Sequence changes in a minibinder for an STAS/SEC14 domain

The target is the STAS/SEC14 domain-containing protein from an unclassified Aureispira.

Target sequence: MYIVERKDYGVKITFAGFIREKEMKAWQLEMVKLLKTLPDKFGMLIDMREMKAIPAESQQILMATQKIFKPHVLRSASITAAAITNMQFKRMGDKTKVNETKIFINALEVPNWEEVGETWIVKGTAPEEEGDA

Starting binder sequence: SLLEQVEERLREISLRFFIYFNFLLDDGEEAAASPEAPMTPAEVRAMMEEQAYYIRLYDRLEEEEERRRRRRQ

Predicted structure:
Amino acid sequence: MYIVERKDYGVKITFAGFIREKEMKAWQLEMVKLLKTLPDKFGMLIDMREMKAIPAESQQILMATQKIFKPHVLRSASITAAAITNMQFKRMGDKTKVNETKIFINALEVPNWEEVGETWIVKGTAPEEEGDA
Amino acid sequence: SLLEQVEERLREISLRFFIYFNFLLDDGEEAAASPEAPMTPAEVRAMMEEQAYYIRLYDRLEEEEERRRRRRQ
């Protein structure tokens, strides 16, 4: 299941349960239509806290859609209920470019994840940089 | 339960793919061979096969759960 919400900063996307190919195609069509009504630059919040699976064929549609959106997305925040920000793939290291315009927030460790994500989207302020004072 | 364990593994796989494909989106598809890539191409292929297996298992387990719900009605 998906929800797409227009927000003052741009768009909020919720993915929950399984998002199989047919449903992801429907989401893609809704996103392309929404793009016509959005300003040239905007922010994106992606809430995956209740996501169970996005199969490989659905991931391809998701990535194709994000590629269409990329020139327009100033900053994005992706919300999980897993320690993704603490997951270090062997090859990713500490110097990941993912954090320059994108952050991943673990809602299990950040109760106010939506406010934190929106602050990043609007101001470019990273949560760990502010919390380190 | 087995259903919960399968769900947790499927979630992890899907999140790893999301991170991986976002890395490729930012750095280009040739970056898949980079030491900075979250997964190697071989790891991606293996994980796709694992996801396919667990999706089939999940579908079977969920169908069993749905049949139990219908019988209780």

Both the structures and the outcomes described here are computed, not measured, and may not reflect real binding.

1. The first candidate carries Leu10Phe/Ser14Gly/Ser34Glu/Glu36Met. In the starting design, Leu10 on the binder's first helix packs against the target's Phe18. Ser14, one turn further along, lies against the target's Met51, Ala53 and Ile54; its side chain hydrogen-bonds to the backbone of Ile54, and its own backbone bonds to Gln59. Ser34 and Glu36 sit in a loop that only grazes the target near Arg91. The candidate is far inferior by the score, and the starting design remains the best. The model gives no trustworthy placement, so new contacts cannot be read. Glycine has no side chain to replace the serine's hydrogen bond, which may contribute, but four changes came together.

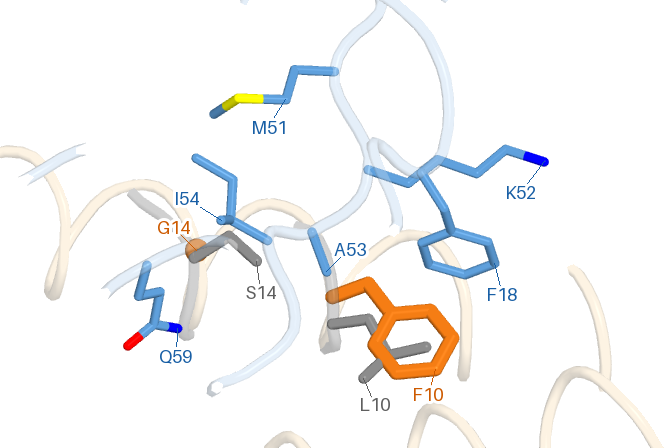
Close-up of Ser14Gly and Leu10Phe, with the old side chains in gray, the new ones in orange and the target's Phe18, Met51, Lys52, Ala53, Ile54 and Gln59 in blue. Dashes in these pictures mark polar contacts in a single prediction; some don't hold up in repeat predictions, and the text doesn't count them.

2. The next candidate, again built on the starting design, is Glu36Asp/Tyr58Trp. Glu36 makes only slight contact with the target's Arg91, Met92 and Lys95, while Tyr58, on the binder's third helix, packs on the target's Phe18. The pair is predicted to be harmless: the score hardly moves, and the starting design is kept. Asp36 still grazes Arg91, and Trp58 still covers Phe18, probably because one aromatic ring can stand in for another here.

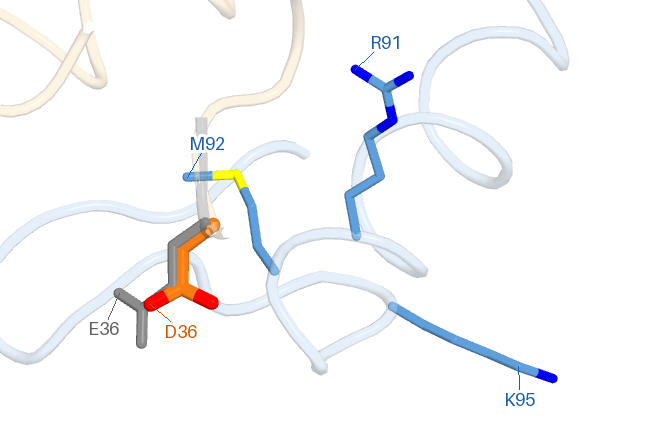
Close-up of Glu36Asp, with the target's Arg91, Met92 and Lys95 drawn.

3. Arg11Lys/Ser14Arg/Phe17Trp/Ala37Lys follows. Arg11 pairs backbone to backbone with the target's Lys52, Ser14 has the contacts already described, Phe17 packs on the target's Gln59, and Ala37 lies loosely by Arg91. By the score this candidate is far inferior, so the starting design stays in place. Once more no reliable pose emerges. A plausible reason is that Arg14 puts a large, charged side chain where a small polar one had fitted, though the other three changes may share the blame.

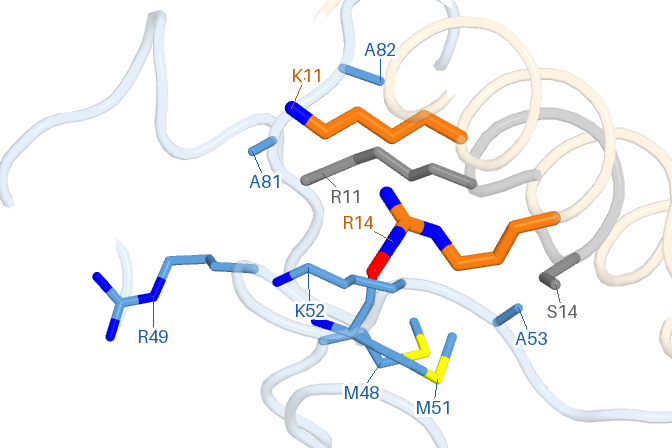
Close-up of Ser14Arg and Arg11Lys, with the target's Met48, Arg49, Met51, Lys52, Ala53, Ala81 and Ala82 drawn.

4. Glu12His/Ile19Val/Asp26Asn/Ala33Leu is tried next. Ile19, on the first helix, packs on the target's Ile84 and Phe104; Asp26, near that helix's end, forms a salt bridge with the target's Lys102. Glu12 and Ala33 have no steady contact with the target. The combination is predicted to be harmful, though not drastically, and the starting design is retained. Val19 touches Phe89 and Phe104 but no longer Ile84, and Asn26 only brushes Lys70, Val98 and Lys102. Asparagine has no charge with which to hold the lysine, a likely part of the loss.

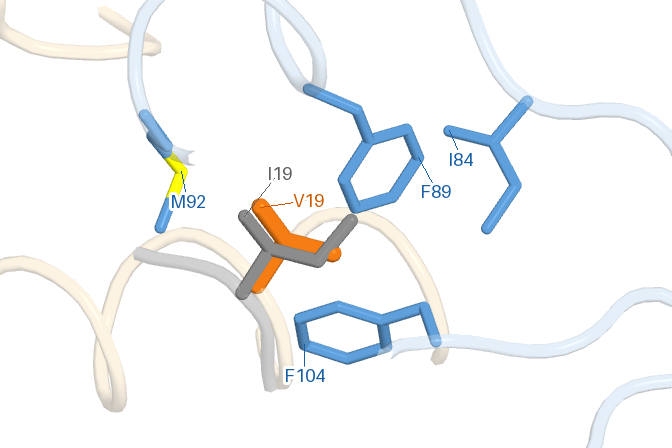
Close-up of Ile19Val, with the target's Ile84, Phe89, Met92 and Phe104 drawn.

5. The candidate Phe21Tyr/Met48Ile alters two helices. Phe21 packs on the target's Gln59 and Met63, and Met48, on the third helix, merely grazes the target's Ala56. Together the changes are predicted to be helpful; this candidate is superior by the score and becomes the best design so far. Tyr21 keeps both packing partners and adds a hydrogen bond to the target's Gln60, while Ile48 now packs properly on Ala56. The binder's Leu15 does lose its contact with Ile84. The tyrosine's hydroxyl, which phenylalanine lacks, probably helps, but the two changes are not separated.

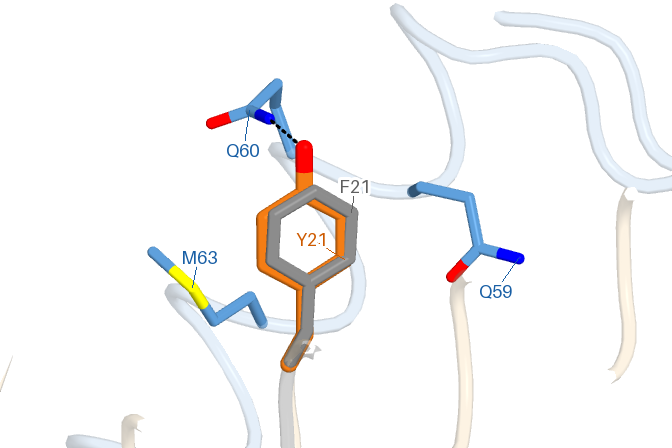
Close-up of Phe21Tyr, with the target's Gln59, Gln60 and Met63 drawn.

6. On this new basis comes Glu12Asp/Asp26Thr/Glu29Asp/Gln51Phe. Asp26 holds the target's Lys102 by a salt bridge and hydrogen-bonds to Asn99. Gln51, on the third helix, packs on Pro55, and its side chain hydrogen-bonds to the backbone of Ile54 and Ala56. Glu12 and Glu29 make only passing contacts. The candidate is inferior by the score, and the best design so far is unchanged. Thr26 reaches Asn99 alone, and Phe51 packs on Ile54, Pro55 and Ala56 without a hydrogen bond. The likely cost is polar: a charge pair and two hydrogen bonds are gone, and greasy contact does not make up for them.

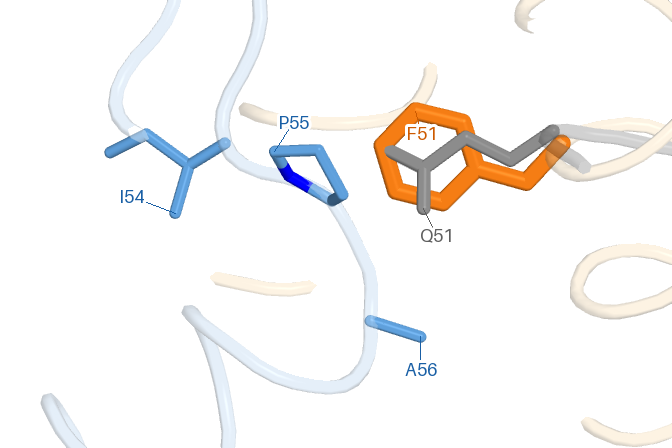
Close-up of Gln51Phe, with the target's Ile54, Pro55 and Ala56 drawn.

7. Arg11Val/Phe17Leu/Ile19Phe/Asp27Asn changes four positions along the first helix. Arg11 pairs with Lys52 through its backbone and hydrogen-bonds through its side chain to the backbone of the target's Met51. Phe17 packs on Gln59, Ile19 on Ile84 and Phe104, and Asp27 has no steady partner. This candidate is superior by the score and is carried forward as the best design so far. Val11 keeps the backbone pairing and packs on Lys52; Leu17 still covers Gln59; Asn27 remains without a partner. Phe19 reaches Phe89 as well as Ile84 and Phe104, and the larger aromatic surface there is a reasonable, though unisolated, explanation.

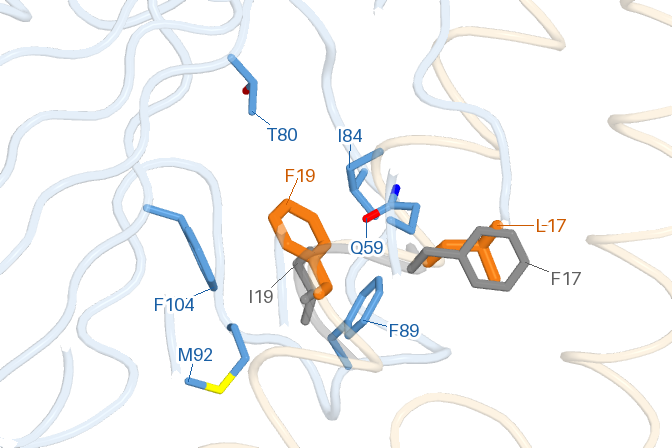
Close-up of Ile19Phe and Phe17Leu, with the target's Gln59, Thr80, Ile84, Phe89, Met92 and Phe104 drawn.

8. Ser14Lys/Tyr21Glu/Pro38Leu/Gln51Tyr replaces three residues with established contacts, described above, and Pro38, a loop residue that lightly touches the target's Gln88. The set is predicted to be strongly harmful, and the best design so far stands. Lys14 packs on Met51, Lys52 and Ile54 but forms no hydrogen bond, Glu21 retains only Met63, and Tyr51 keeps one hydrogen bond, to the backbone of Ile54. Leu38 gains packing on Gln88 and Phe89. Placing Lys14 against the target's Lys52 sets like charges together, which may be one cause among several.

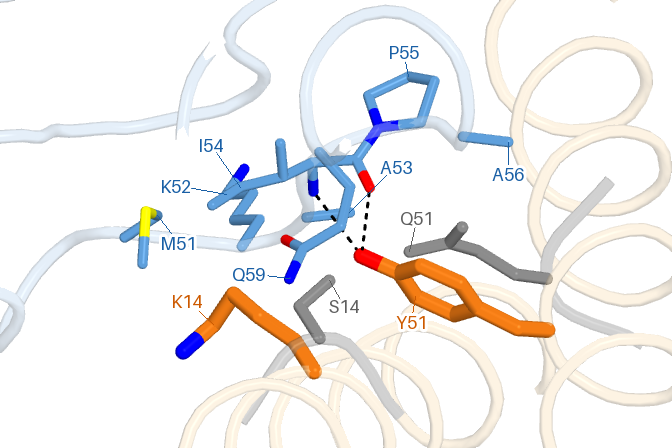
Close-up of Ser14Lys and Gln51Tyr, with the target's Met51, Lys52, Ala53, Ile54, Pro55, Ala56 and Gln59 drawn.

9. Phe19Asp/Asn22Gln touches the middle of the first helix. Phe19 packs on the target's Ile84, Phe89 and Phe104; Asn22 hydrogen-bonds to Gln66 and Lys102 and packs on Phe104. By the score the candidate is far inferior, and nothing is carried forward. The whole binder shifts: Asp19 forms salt bridges with the target's Arg91 and Lys95, Gln22 packs on Met63, and Glu7 loses its salt bridge with Lys52. An acidic side chain is poorly suited to the greasy surface that Phe19 covered, which may explain the move.

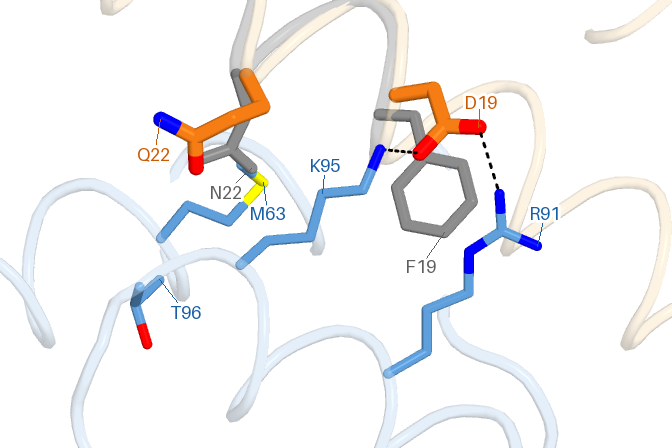
Close-up of Phe19Asp and Asn22Gln, the old binder laid onto the new pose, with the target's Met63, Arg91, Lys95 and Thr96 drawn.

10. In Glu7Tyr/Phe19Ile/Asn22Met/Pro35Gln, the first residue sits near the start of the first helix, where it packs on the target's Lys52 and forms a salt bridge with it. Phe19 and Asn22 have the roles just given, and Pro35 touches nothing steadily. The outcome is again far inferior by the score, so the best design so far holds. Tyr7 still packs on Lys52 but cannot pair with its charge. Ile19 touches Phe89, Met92 and Phe104 but not Ile84, and Met22 packs on Lys102 and Phe104 without hydrogen bonds. The loss of polar partners is a likely factor.

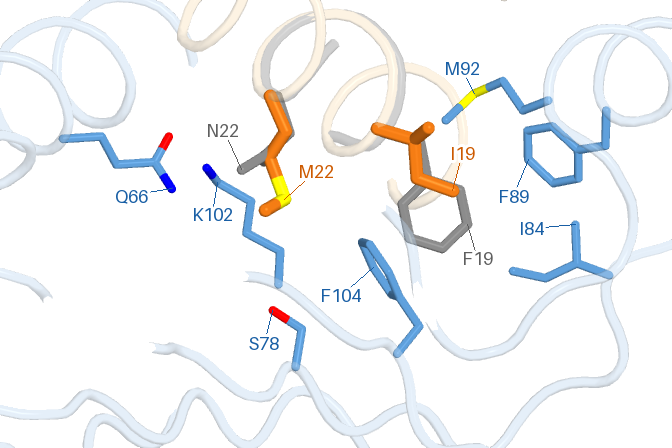
Close-up of Phe19Ile and Asn22Met, with the target's Gln66, Ser78, Ile84, Phe89, Met92, Lys102 and Phe104 drawn.

11. Glu7Val/Arg16Lys/Leu17Trp/Leu25Phe is the next candidate. Glu7 bridges to Lys52, Arg16 brushes Thr85, Gln88 and Phe89, and Leu17 packs on Gln59. Leu25, late in the first helix, packs on the target's Gln66, Lys67 and Lys70, with its backbone hydrogen-bonded to Lys70. The changes are predicted to be very harmful, and the design they started from is kept. Val7 packs on Lys52 without the salt bridge. Lys16 packs on Asn86 and Phe89, Trp17 gains a hydrogen bond to Gln59 and packing on Leu62, and Phe25 keeps its packing but not the backbone bond. Losing the charge pair at position 7 is a probable contributor; the gains elsewhere do not compensate.

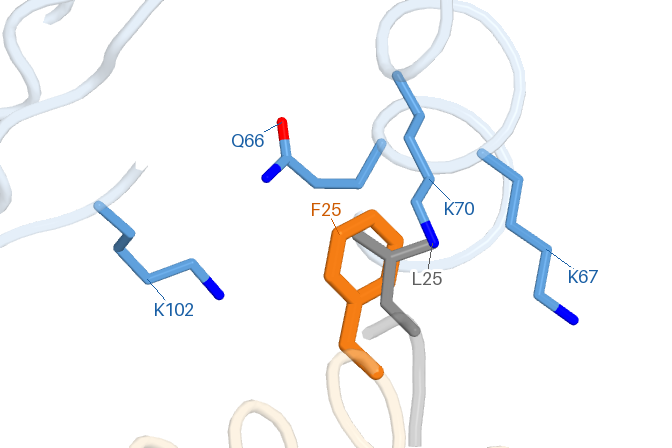
Close-up of Leu25Phe, with the target's Gln66, Lys67, Lys70 and Lys102 drawn.

12. Ser14Met/Pro38Trp pairs a residue at the heart of the first helix with one in the loop. Ser14 combines packing with hydrogen bonds to Ile54 and Gln59, and Pro38 grazes Gln88. This candidate is inferior by the score, and the best design so far is untouched. Met14 still packs on Met51, Ala53 and Ile54, but both hydrogen bonds disappear; Trp38 packs on Gln88 and Met92. The binder's Leu15 also leaves Met48 and Met51. Methionine fills space but cannot replace the serine's hydroxyl, a likely reason for the deficit.

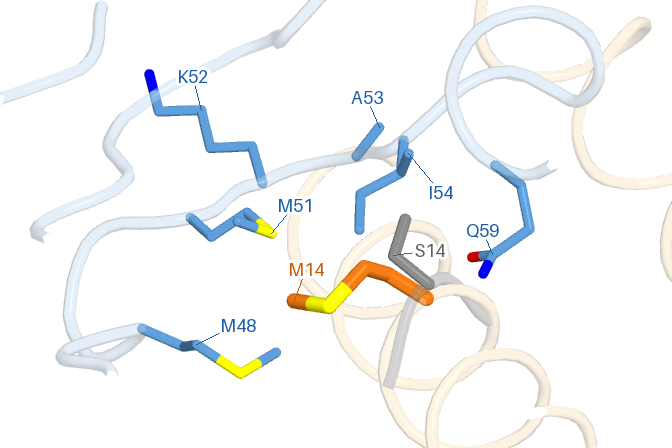
Close-up of Ser14Met, with the target's Met48, Met51, Lys52, Ala53, Ile54 and Gln59 drawn.

13. Phe18His/Ala37His/Pro38Leu/Gln51Val includes the binder's own Phe18, which packs on the target's Met48, Leu62, Ser78 and Phe104. Gln51 supplies its two hydrogen bonds, while Ala37 and Pro38 touch Gln88 lightly. The candidate is far inferior by the score and is not adopted. His18 keeps only Met48, Val51 barely meets Ile54 and Pro55, and Leu38 packs on Met92 and forms a backbone hydrogen bond to Gln88. Histidine is smaller and more polar than phenylalanine, so it probably suits this largely greasy pocket less well.

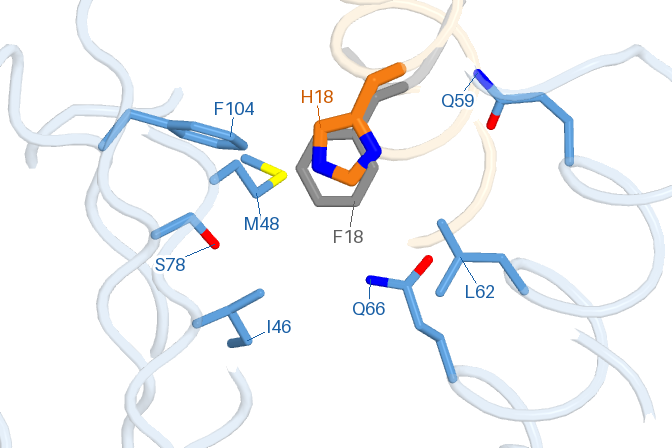
Close-up of Phe18His, with the target's Ile46, Met48, Gln59, Leu62, Gln66, Ser78 and Phe104 drawn.

14. Glu7Tyr/Glu36Asp returns to two positions seen before. Glu7 packs on and bridges to the target's Lys52; Glu36 has no steady contact in the current best. The pair is predicted to be highly harmful, leaving the best design so far in place. Tyr7 packs on Lys52 without a salt bridge, and Asp36 only brushes Met92. The binder's Tyr58 gains a hydrogen bond to Lys52, yet Ser14 loses its packing on Ile54. Since Glu36Asp sat in a harmless pair earlier, suspicion falls on the missing charge at position 7, though this is not proof.

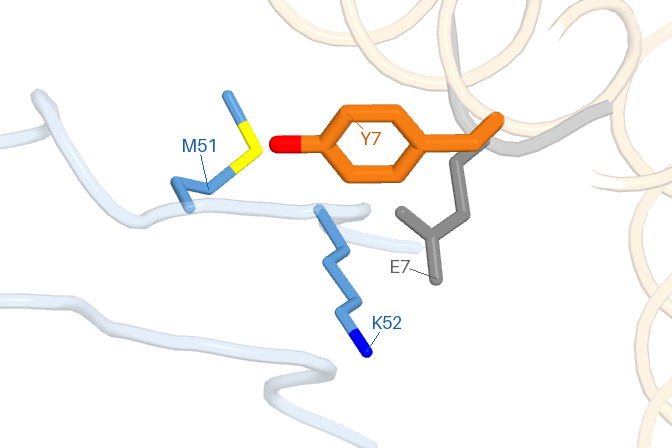
Close-up of Glu7Tyr, with the target's Met51 and Lys52 drawn.

15. Phe19Glu/Leu25Glu/Glu36Asp/Gln51Asp places acids at three contact positions. Phe19 covers Ile84, Phe89 and Phe104; Leu25 packs on Gln66, Lys67 and Lys70; Gln51 bonds to the backbone of Ile54 and Ala56. By the score, the result is far inferior, and the best design so far remains. No dependable pose is found, so the new contacts are unknown. Glu19 probably fits its greasy surroundings badly, whatever the lysines near position 25 might offer Glu25.

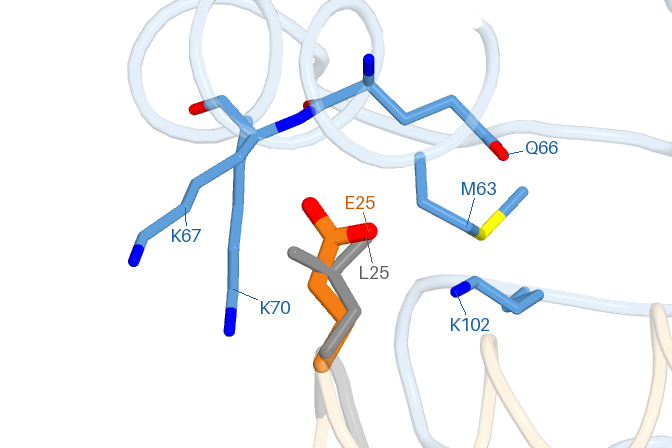
Close-up of Leu25Glu, the variant laid onto the earlier design's pose, with the target's Met63, Gln66, Lys67, Lys70 and Lys102 drawn.

16. Val11Ala/Arg70Gly alters a first-helix residue that pairs with Lys52 through its backbone and packs on it, together with Arg70, near the binder's end and free of steady contact. The candidate is predicted to be harmless, about level with the best design so far, which is kept. Ala11 preserves both the backbone pairing and the packing, so the smaller side chain seems to suffice.

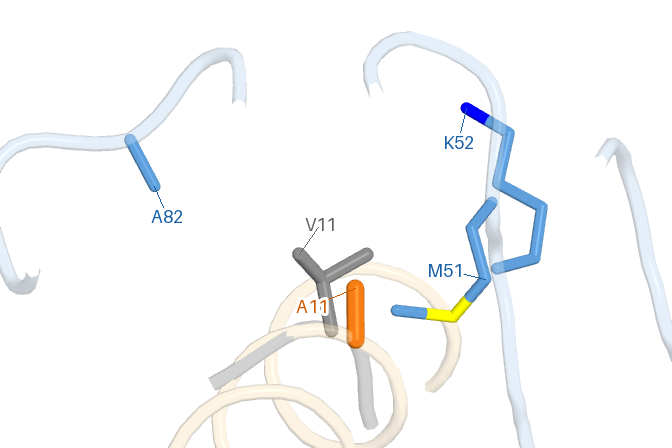
Close-up of Val11Ala, with the target's Met51, Lys52 and Ala82 drawn.

The overall best is therefore the design carrying Arg11Val, Phe17Leu, Ile19Phe, Phe21Tyr, Asp27Asn and Met48Ile, predicted to be far better than the start.

Final binder sequence: SLLEQVEERLVEISLRLFFYYNFLLDNGEEAAASPEAPMTPAEVRAMIEEQAYYIRLYDRLEEEEERRRRRRQ

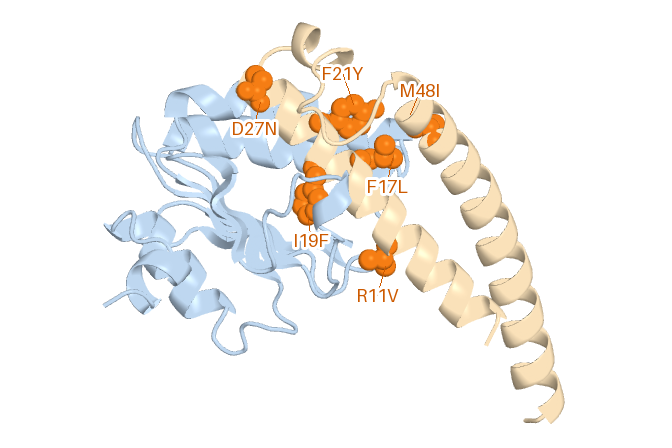
The whole final complex, with the target in pale blue, the binder in pale orange and the side chains that differ from the start as orange spheres.

What the predictions favor is a first helix that alternates greasy and polar contacts. At its center, binder positions 18 and 19 want large aromatic side chains: Phe18 for the target's Met48, Leu62, Ser78 and Phe104, and Phe19 for Ile84, Phe89 and Phe104. Every candidate with a smaller or acidic residue at 19 in place of the best one loses, as does the one with histidine at 18. Position 21 appears to favor tyrosine, which combines packing with a hydrogen bond to Gln60. Leucine serves at 17 and 25, whereas the bulkier or charged replacements tried there appear only in losing sets.

Polar positions need equal care. Glu7 and Asp26 answer the target's Lys52 and Lys102, and each uncharged substitute comes with a loss. Ser14 should stay small and able to hydrogen-bond; glycine, methionine, lysine and arginine all fare worse. Asn22 and, on the third helix, Gln51 are best kept for their hydrogen bonds. Position 11 is more forgiving, since valine and alanine score alike.

The things to avoid are acids on the greasy patch, extra positive charge beside Lys52, and trading hydrogen bonds for bulk. New loop contacts at position 38 never rescue such losses. Most of these changes were tested in company, so the lessons for single positions remain inferences.